Mutating a nanobody against a phage protein

The target is a phage protein: MSQLTSLTDFLIASMPKRAMQGFDSQMDEITFIPAQRDIGLGQYRIAVIRYNAVLTWERYPYREHDPKILMTLLMAWLSEDASGLLEETGLESELPEFDIDIIDQDTAIVVVTLPLADALDLIPDKDGPIPFDGQRWRLAAPDIWQADEVTVIPRTEGQA

The starting nanobody, numbered sequentially along its chain: EVQLVESGGGLVQPGGSLRLSCAASRFTDDISFMYWVRQAPGKGLEWVSDINLLLGETKYPDSVKGRFTISRDNAKNTLYLQMNSLRPEDTAVYYCAATEYGEYVPRSAGYLKYRGQGTLVTVSS

The two are predicted to dock like this:
Amino acid sequence: MSQLTSLTDFLIASMPKRAMQGFDSQMDEITFIPAQRDIGLGQYRIAVIRYNAVLTWERYPYREHDPKILMTLLMAWLSEDASGLLEETGLESELPEFDIDIIDQDTAIVVVTLPLADALDLIPDKDGPIPFDGQRWRLAAPDIWQADEVTVIPRTEGQA
Amino acid sequence: EVQLVESGGGLVQPGGSLRLSCAASRFTDDISFMYWVRQAPGKGLEWVSDINLLLGETKYPDSVKGRFTISRDNAKNTLYLQMNSLRPEDTAVYYCAATEYGEYVPRSAGYLKYRGQGTLVTVSS
């Protein structure tokens, strides 16, 4: 899972439906940072990509959901260190830029831009699609799926 | 309110395929994510796949990526899990689950508002 997907999942999980209608996200200006290194367990980091994450709300309901709540959620997400990549690449000090353009008495256009980064990590795989350094590799799952201790607590009607 | 019913489990040989279905009593506009999770005998729940209903993005752990595919049919209120190249370690009860907008789920822990009763998949020769 990319950092962008992690961010957008967090926002969807933390915001009401009305605030998320008309939401879109994209990666812009993707570039490469040389960060080649052995990362253990036979895995190899061939690069880090950095990009401008662009989050757009075309009809943000600013009277029903205060944009400062959105600002706070973004800073809360940024303050949590899932991978250390933002710190490693120097991007942790680059804060989000907000642009809020009120279009009528009920809605605004909100655009948020922030730099994010994702690692390109290689796992040895004889059937993998990537030839490198005399062998074949597959791309590691691009996310840090936190499935190690995921506790699913089902909620059913009729609790005892 | 939202009820989820899984089906399509059964006994299959290693290397085989199954398609699981999850019928929802209704897909509401309030549902933000849907999931497949599984529980092997004597183990905790393991996340298998999810789909972001707003953006359409799908996610998989490495253990099933390339073999399993989550999809949905909004007209039929049905979520699917296509499972290919099945292995004995895929033996588990599979559950369909869902969450709503604004139901925060910490990044290190899962919280699922709705879960079905499960369907058993056994992969054995």

All structures and outcomes here are computed predictions, not measurements.

Q: The binder's Phe33, in CDR1, rests against target Asp9 and Ile12, while Tyr114, in CDR3, grazes target Arg155. How do F33W and Y114S affect the predicted favourability of binding?

A: It goes down sharply, and the starting design remains the baseline. No reliable pose emerges. Tryptophan may be too large for position 33, but either mutation could be responsible.

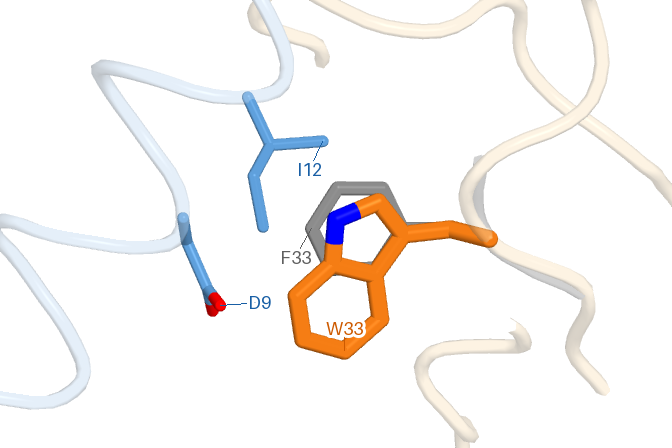
F33W laid onto the earlier pose, with the old side chain gray, the new one orange, and target Asp9 and Ile12 blue. Only one of the repeated predictions is pictured each time, with dashes for its possible hydrogen bonds; a bond that most other predictions lack is treated as absent in the text.

Q: In CDR3, Leu112 packs against target Val152, and Lys113 brushes target Arg155. Does the L112F/K113N design show enhanced predicted affinity over the baseline?

A: Yes, and it becomes the baseline. Phe112 lightly touches target Trp145, Thr151, Val152 and Ile153, and Asn113 stays near Arg155. Removing a positive charge beside that arginine may help, although binder Asp30 loses its salt bridge to target Lys17.

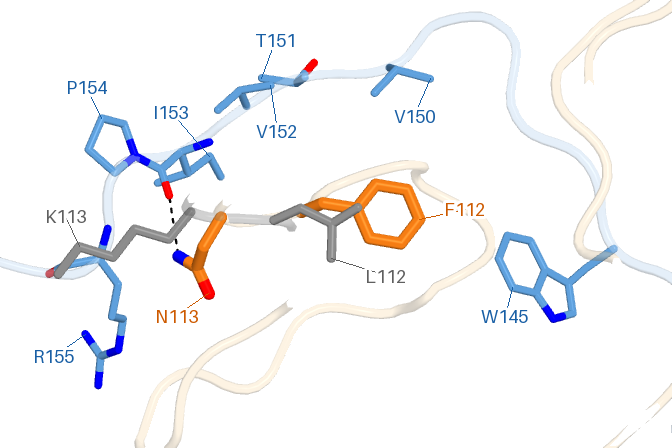
L112F and K113N with target Trp145 and Val150 through Arg155.

Q: Asn52, in CDR2, skims target Asp9 and Ile12, and binder Asn113 skims target Arg155. How should N52L/N113W rank against the baseline in modelled binding?

A: Far below it. The nanobody cannot be placed with confidence, so no contacts show which of the more hydrophobic side chains is at fault.

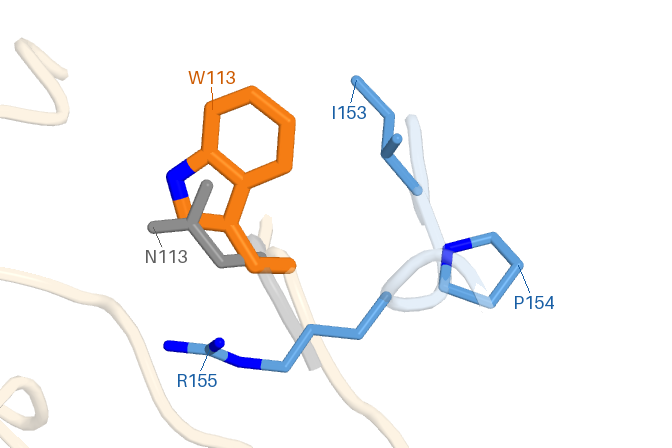
N113W with target Ile153, Pro154 and Arg155.

Q: In CDR3, Tyr104 packs against target Phe10 and Ala13, with a backbone hydrogen bond to the latter, while Phe112 grazes the target around Val152. Would Y104L and F112Y disrupt binding?

A: Yes, severe disruption is predicted, with no dependable pose. Leucine may be a poor substitute for a ring against Phe10, or the added hydroxyl at 112 may fit badly.

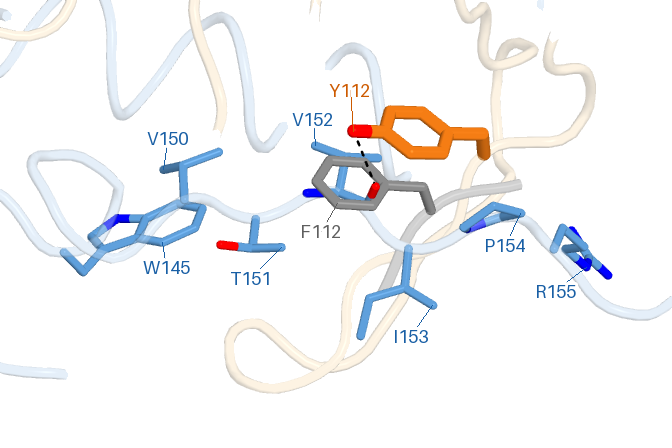
F112Y with target Trp145 and Val150 through Arg155.

Q: In CDR2, Leu55 lies against target Phe23, and Glu57 hydrogen-bonds to target Thr5 near the similarly charged Asp9. What do L55T and E57S do to the computed favourability of binding?

A: It falls steeply. The pose shifts, leaving Thr55 just touching target Ile12 and Ser57 just touching Thr5. The shorter side chains probably give up more contact than relief of charge repulsion can repay.

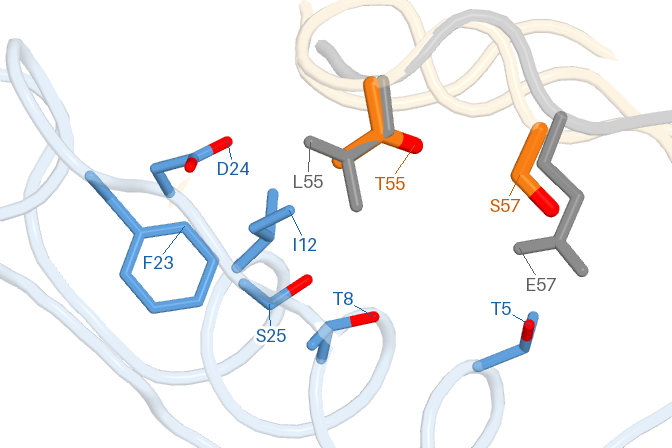
L55T and E57S with target Thr5, Ile12 and Phe23.

Q: In CDR1, Asp30 and Ser32 make glancing contact with target Lys17 and Ile12, respectively. Do D30Q and S32A enhance predicted affinity?

A: Yes, and both join the baseline. Their own contacts stay faint and do not explain the gain. Elsewhere, framework Val37 and Leu45 settle against target Trp145, while binder Asp29 loses its packing with Lys17.

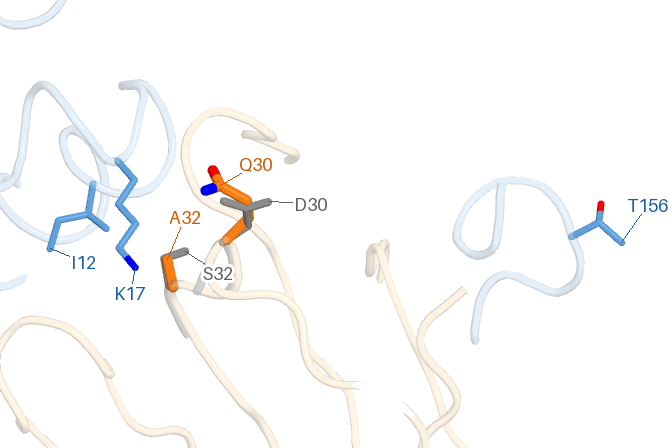
D30Q and S32A with target Ile12, Lys17 and Thr156.

Q: Binder Glu57 still sits near target Asp9, and Ser108, in CDR3, brushes target Trp145 and Ala147. Where does E57R/S108T rank in predicted binding?

A: Below the baseline. Arg57 packs against target Thr5 without forming a salt bridge to Asp9, and Thr108 makes no consistent contact. Binder Leu45 also loses its packing with Trp145, which may contribute.

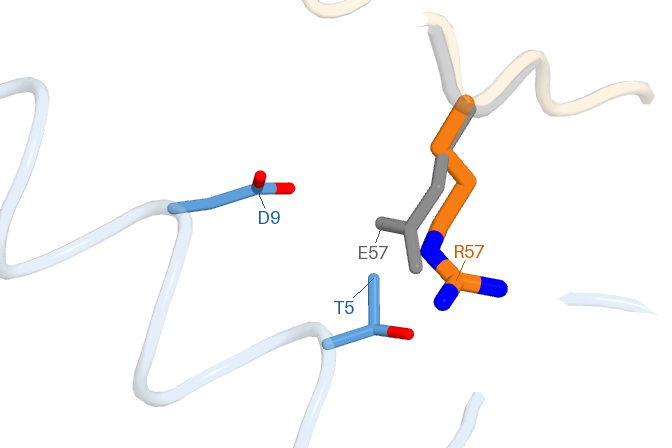
E57R with target Thr5 and Asp9.

Q: Binder Gln30 grazes target Lys17, while Tyr101, in CDR3, nestles among target Ile12, Pro16, Lys17 and Met20. Would Q30W and Y101N disrupt binding?

A: Yes, predicted binding suffers greatly, and no trustworthy pose remains. Small, polar asparagine probably cannot cover the tyrosine's largely hydrophobic patch, though Trp30 may share the blame.

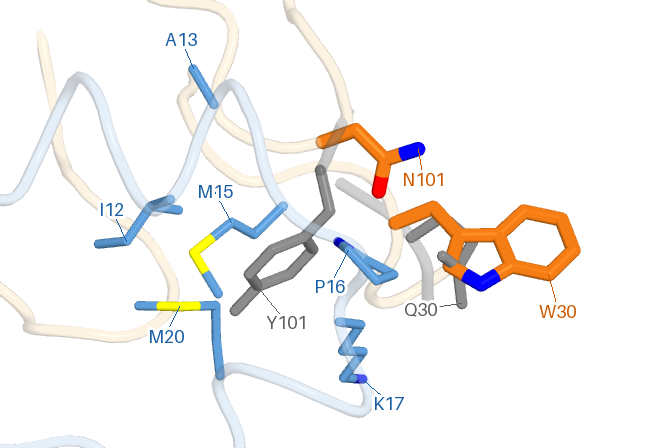
Y101N and Q30W laid onto the earlier pose, with target Ile12, Pro16, Lys17 and Met20.

Q: Binder Glu57 neighbours target Asp9, and binder Asn113 now has no regular partner. How do E57L and N113V affect the modelled favourability of binding?

A: It goes down. Leu57 meets target Thr5, and Val113 finds no lasting contact. Binder Asp50 now lies near Asp9, while Val37 and Leu45 lose their packing with target Trp145, so the design may swap one repulsion for another and lose contact besides.

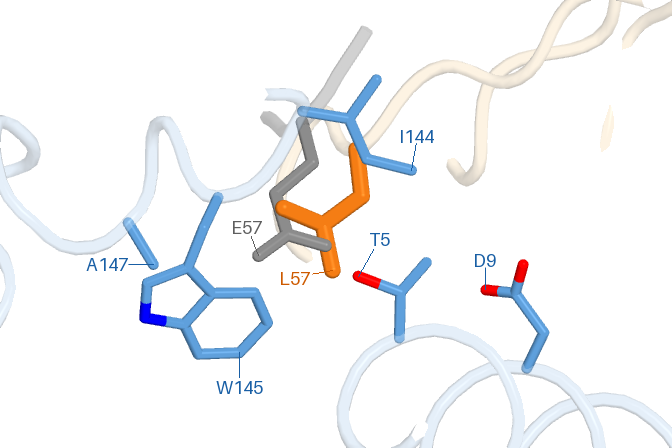
E57L with target residues including Thr5 and Asp9.

Q: In CDR3, Glu103 shares a backbone hydrogen bond with target Ala13, and Arg107 leans on target Trp145. Is E103T/R107V expected to have higher affinity than the baseline?

A: Yes, and it takes over as the baseline. Thr103 keeps the backbone bond, which needs no glutamate side chain. Val107 only grazes Trp145, and binder Leu45 and Phe112 lose packing there too, so the contacts leave this gain unexplained.

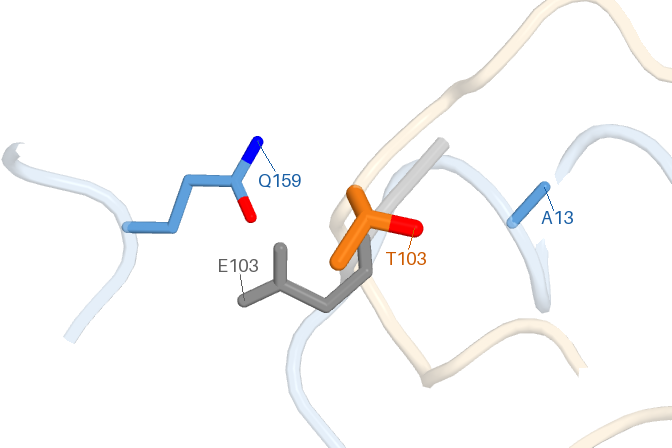
E103T with target Ala13 and Gln159.

Q: Binder Tyr101 covers target Ile12, Pro16, Lys17 and Met20, and Tyr104 covers target Phe10 and Ala13. How should Y101L/Y104V rank in computed binding?

A: Far below the baseline, with no convincing pose. Both replacements are hydrophobic, suggesting that at least one site also needs the size or flat shape of a ring.

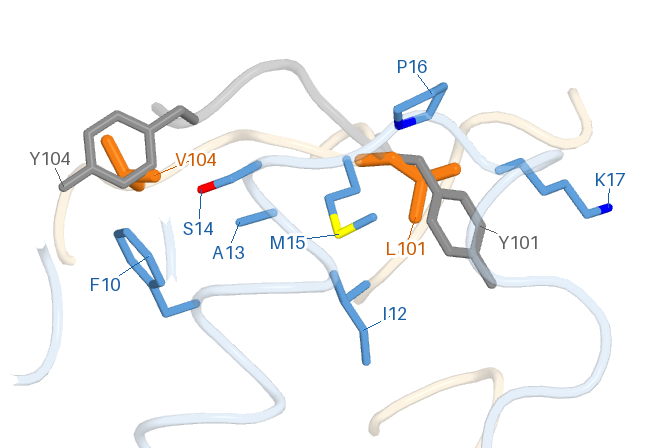
Y101L and Y104V laid onto the earlier pose, with target Phe10 and Ile12 through Lys17.

Q: Binder Leu55 contacts target Ile12 and Phe23, and Glu57 remains near target Asp9. Would L55I and E57S disrupt binding?

A: Yes, binding is predicted to weaken. Ile55 and Ser57 merely brush target Thr8 and Thr5, respectively. Like threonine, isoleucine branches close to the backbone and may not reach the patch that leucine does.

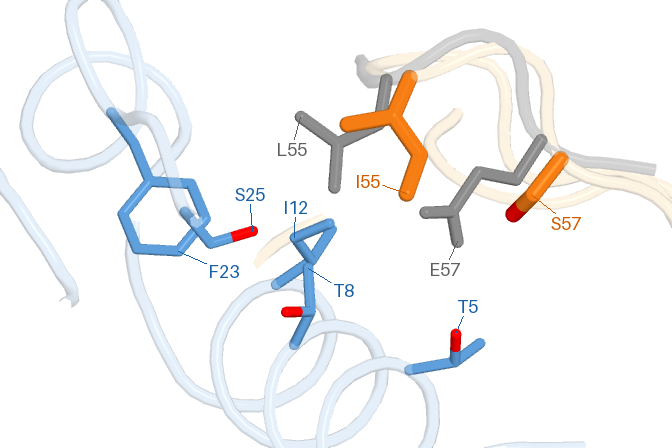
L55I and E57S with target Thr5, Thr8, Ile12 and Phe23.

Q: In CDR3, Val105 has no stable target contact, and Gly110 skims target Thr151. How does the predicted favourability of binding respond to V105Y and G110L?

A: It drops. Tyr105 finds no steady partner, and Leu110 grazes target Val152. The pose shifts and binder Tyr104 loses its packing with target Phe10, perhaps because the added bulk displaces the loop.

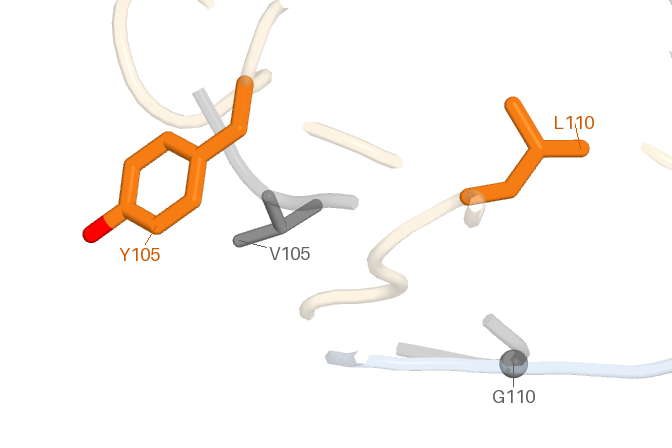
G110L and V105Y, with the old binder laid onto the new pose.

Q: Binder Gln30 and Val107 lightly touch target Lys17 and Trp145, respectively. Does Q30D/V107Y show enhanced predicted affinity?

A: No, it is diminished. Asp30 only brushes Lys17 despite their opposite charges, and Tyr107 makes no persistent contact. These small differences offer no clear explanation.

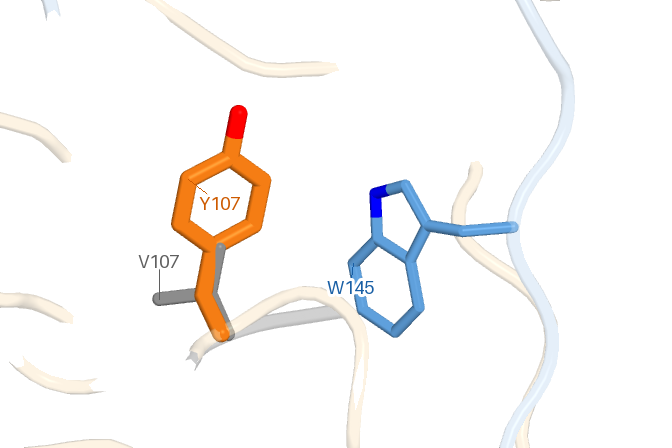
V107Y with target Trp145.

Q: Binder Thr103 and Tyr104 both hydrogen-bond to the backbone of target Ala13, and the tyrosine also rests on target Phe10. Where should T103P/Y104P rank in modelled binding?

A: Below the baseline. In a shifted pose, Pro103 grazes target Ser14 and Arg155, and Pro104 packs against Ser14. Both bonds to Ala13 disappear, plausibly because proline restricts the backbone and has no amide hydrogen to donate.

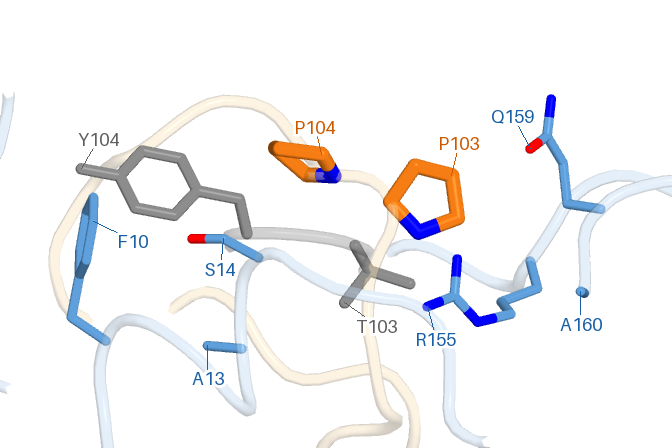
Y104P and T103P with target Phe10, Ala13, Ser14 and Arg155.

Q: Binder Phe33 sits against target Asp9 and Ile12, and Leu55 against target Ile12 and Phe23. Would F33L and L55I disrupt binding?

A: Yes, the predicted loss is large, and the pose moves. Leu33 keeps the same partners, while Ile55 again only skims target Thr8. Lost packing at 55 probably matters, and the missing ring at 33 may add to the cost.

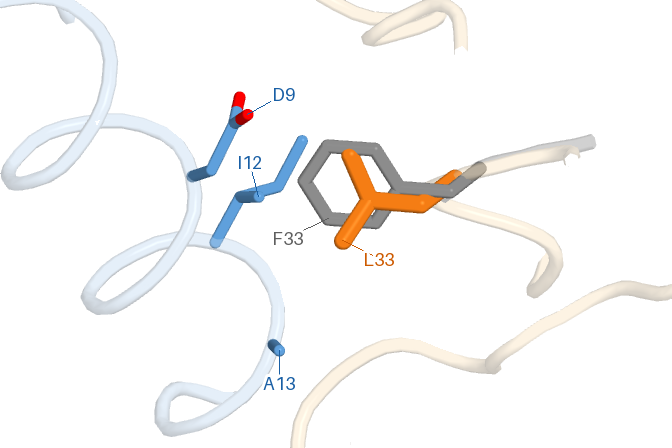
F33L with target Asp9, Ile12 and Ala13.

Q: Binder Tyr104 engages target Phe10 and Ala13, while Phe112 brushes target Trp145 and Ile153. How do Y104D and F112L affect the computed favourability of binding?

A: It falls sharply. In an altered pose, Leu112 packs against target Val150 and forms a backbone hydrogen bond with target Thr151, but Asp104 holds no steady contact. A short, charged side chain likely suits the tyrosine's nonpolar site poorly.

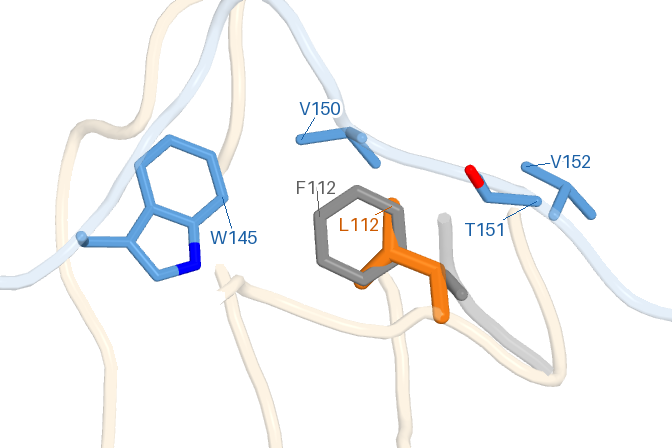
F112L with target Trp145, Val150, Thr151 and Val152.

The best design overall carries D30Q, S32A, E103T, R107V, L112F and K113N: EVQLVESGGGLVQPGGSLRLSCAASRFTDQIAFMYWVRQAPGKGLEWVSDINLLLGETKYPDSVKGRFTISRDNAKNTLYLQMNSLRPEDTAVYYCAATEYGTYVPVSAGYFNYRGQGTLVTVSS

It ranks far above the start, and its predicted interface is moderately confident.

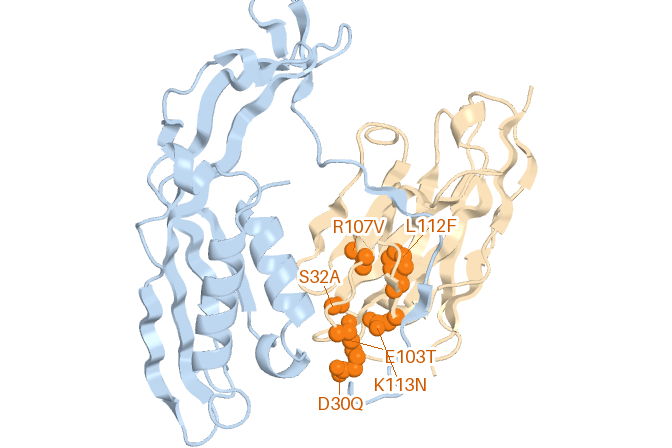
The final complex, with the target pale blue, the binder pale orange, and side chains that differ from the start as orange spheres.

The predictions favor a binder that covers the target's largely helical stretch from Asp9 to Phe23, using aromatic rings at Phe33, Tyr101 and Tyr104 and leucines at 54 and 55. The binder's backbone at 102 to 104 hydrogen-bonds to target Ala13. Around this core, binder Asp29, Lys59 and Asp62 form salt bridges with target Lys17, Asp9 and Arg138, respectively, while framework Leu45 and Trp47 pack against target Val150 and Trp145.

They also favor uncharged Gln30, Thr103, Val107 and Asn113 in the binder, alongside Ala32 and Phe112. Glu57 is best kept despite its acidic neighbour, since every design replacing it ranks lower. Mutations come in pairs throughout, so each single-position preference is an inference. On that basis, the predictions argue against removing either tyrosine ring, resizing Phe33, putting threonine or isoleucine at 55, placing prolines at 103 and 104, or adding bulk at 105 and 110.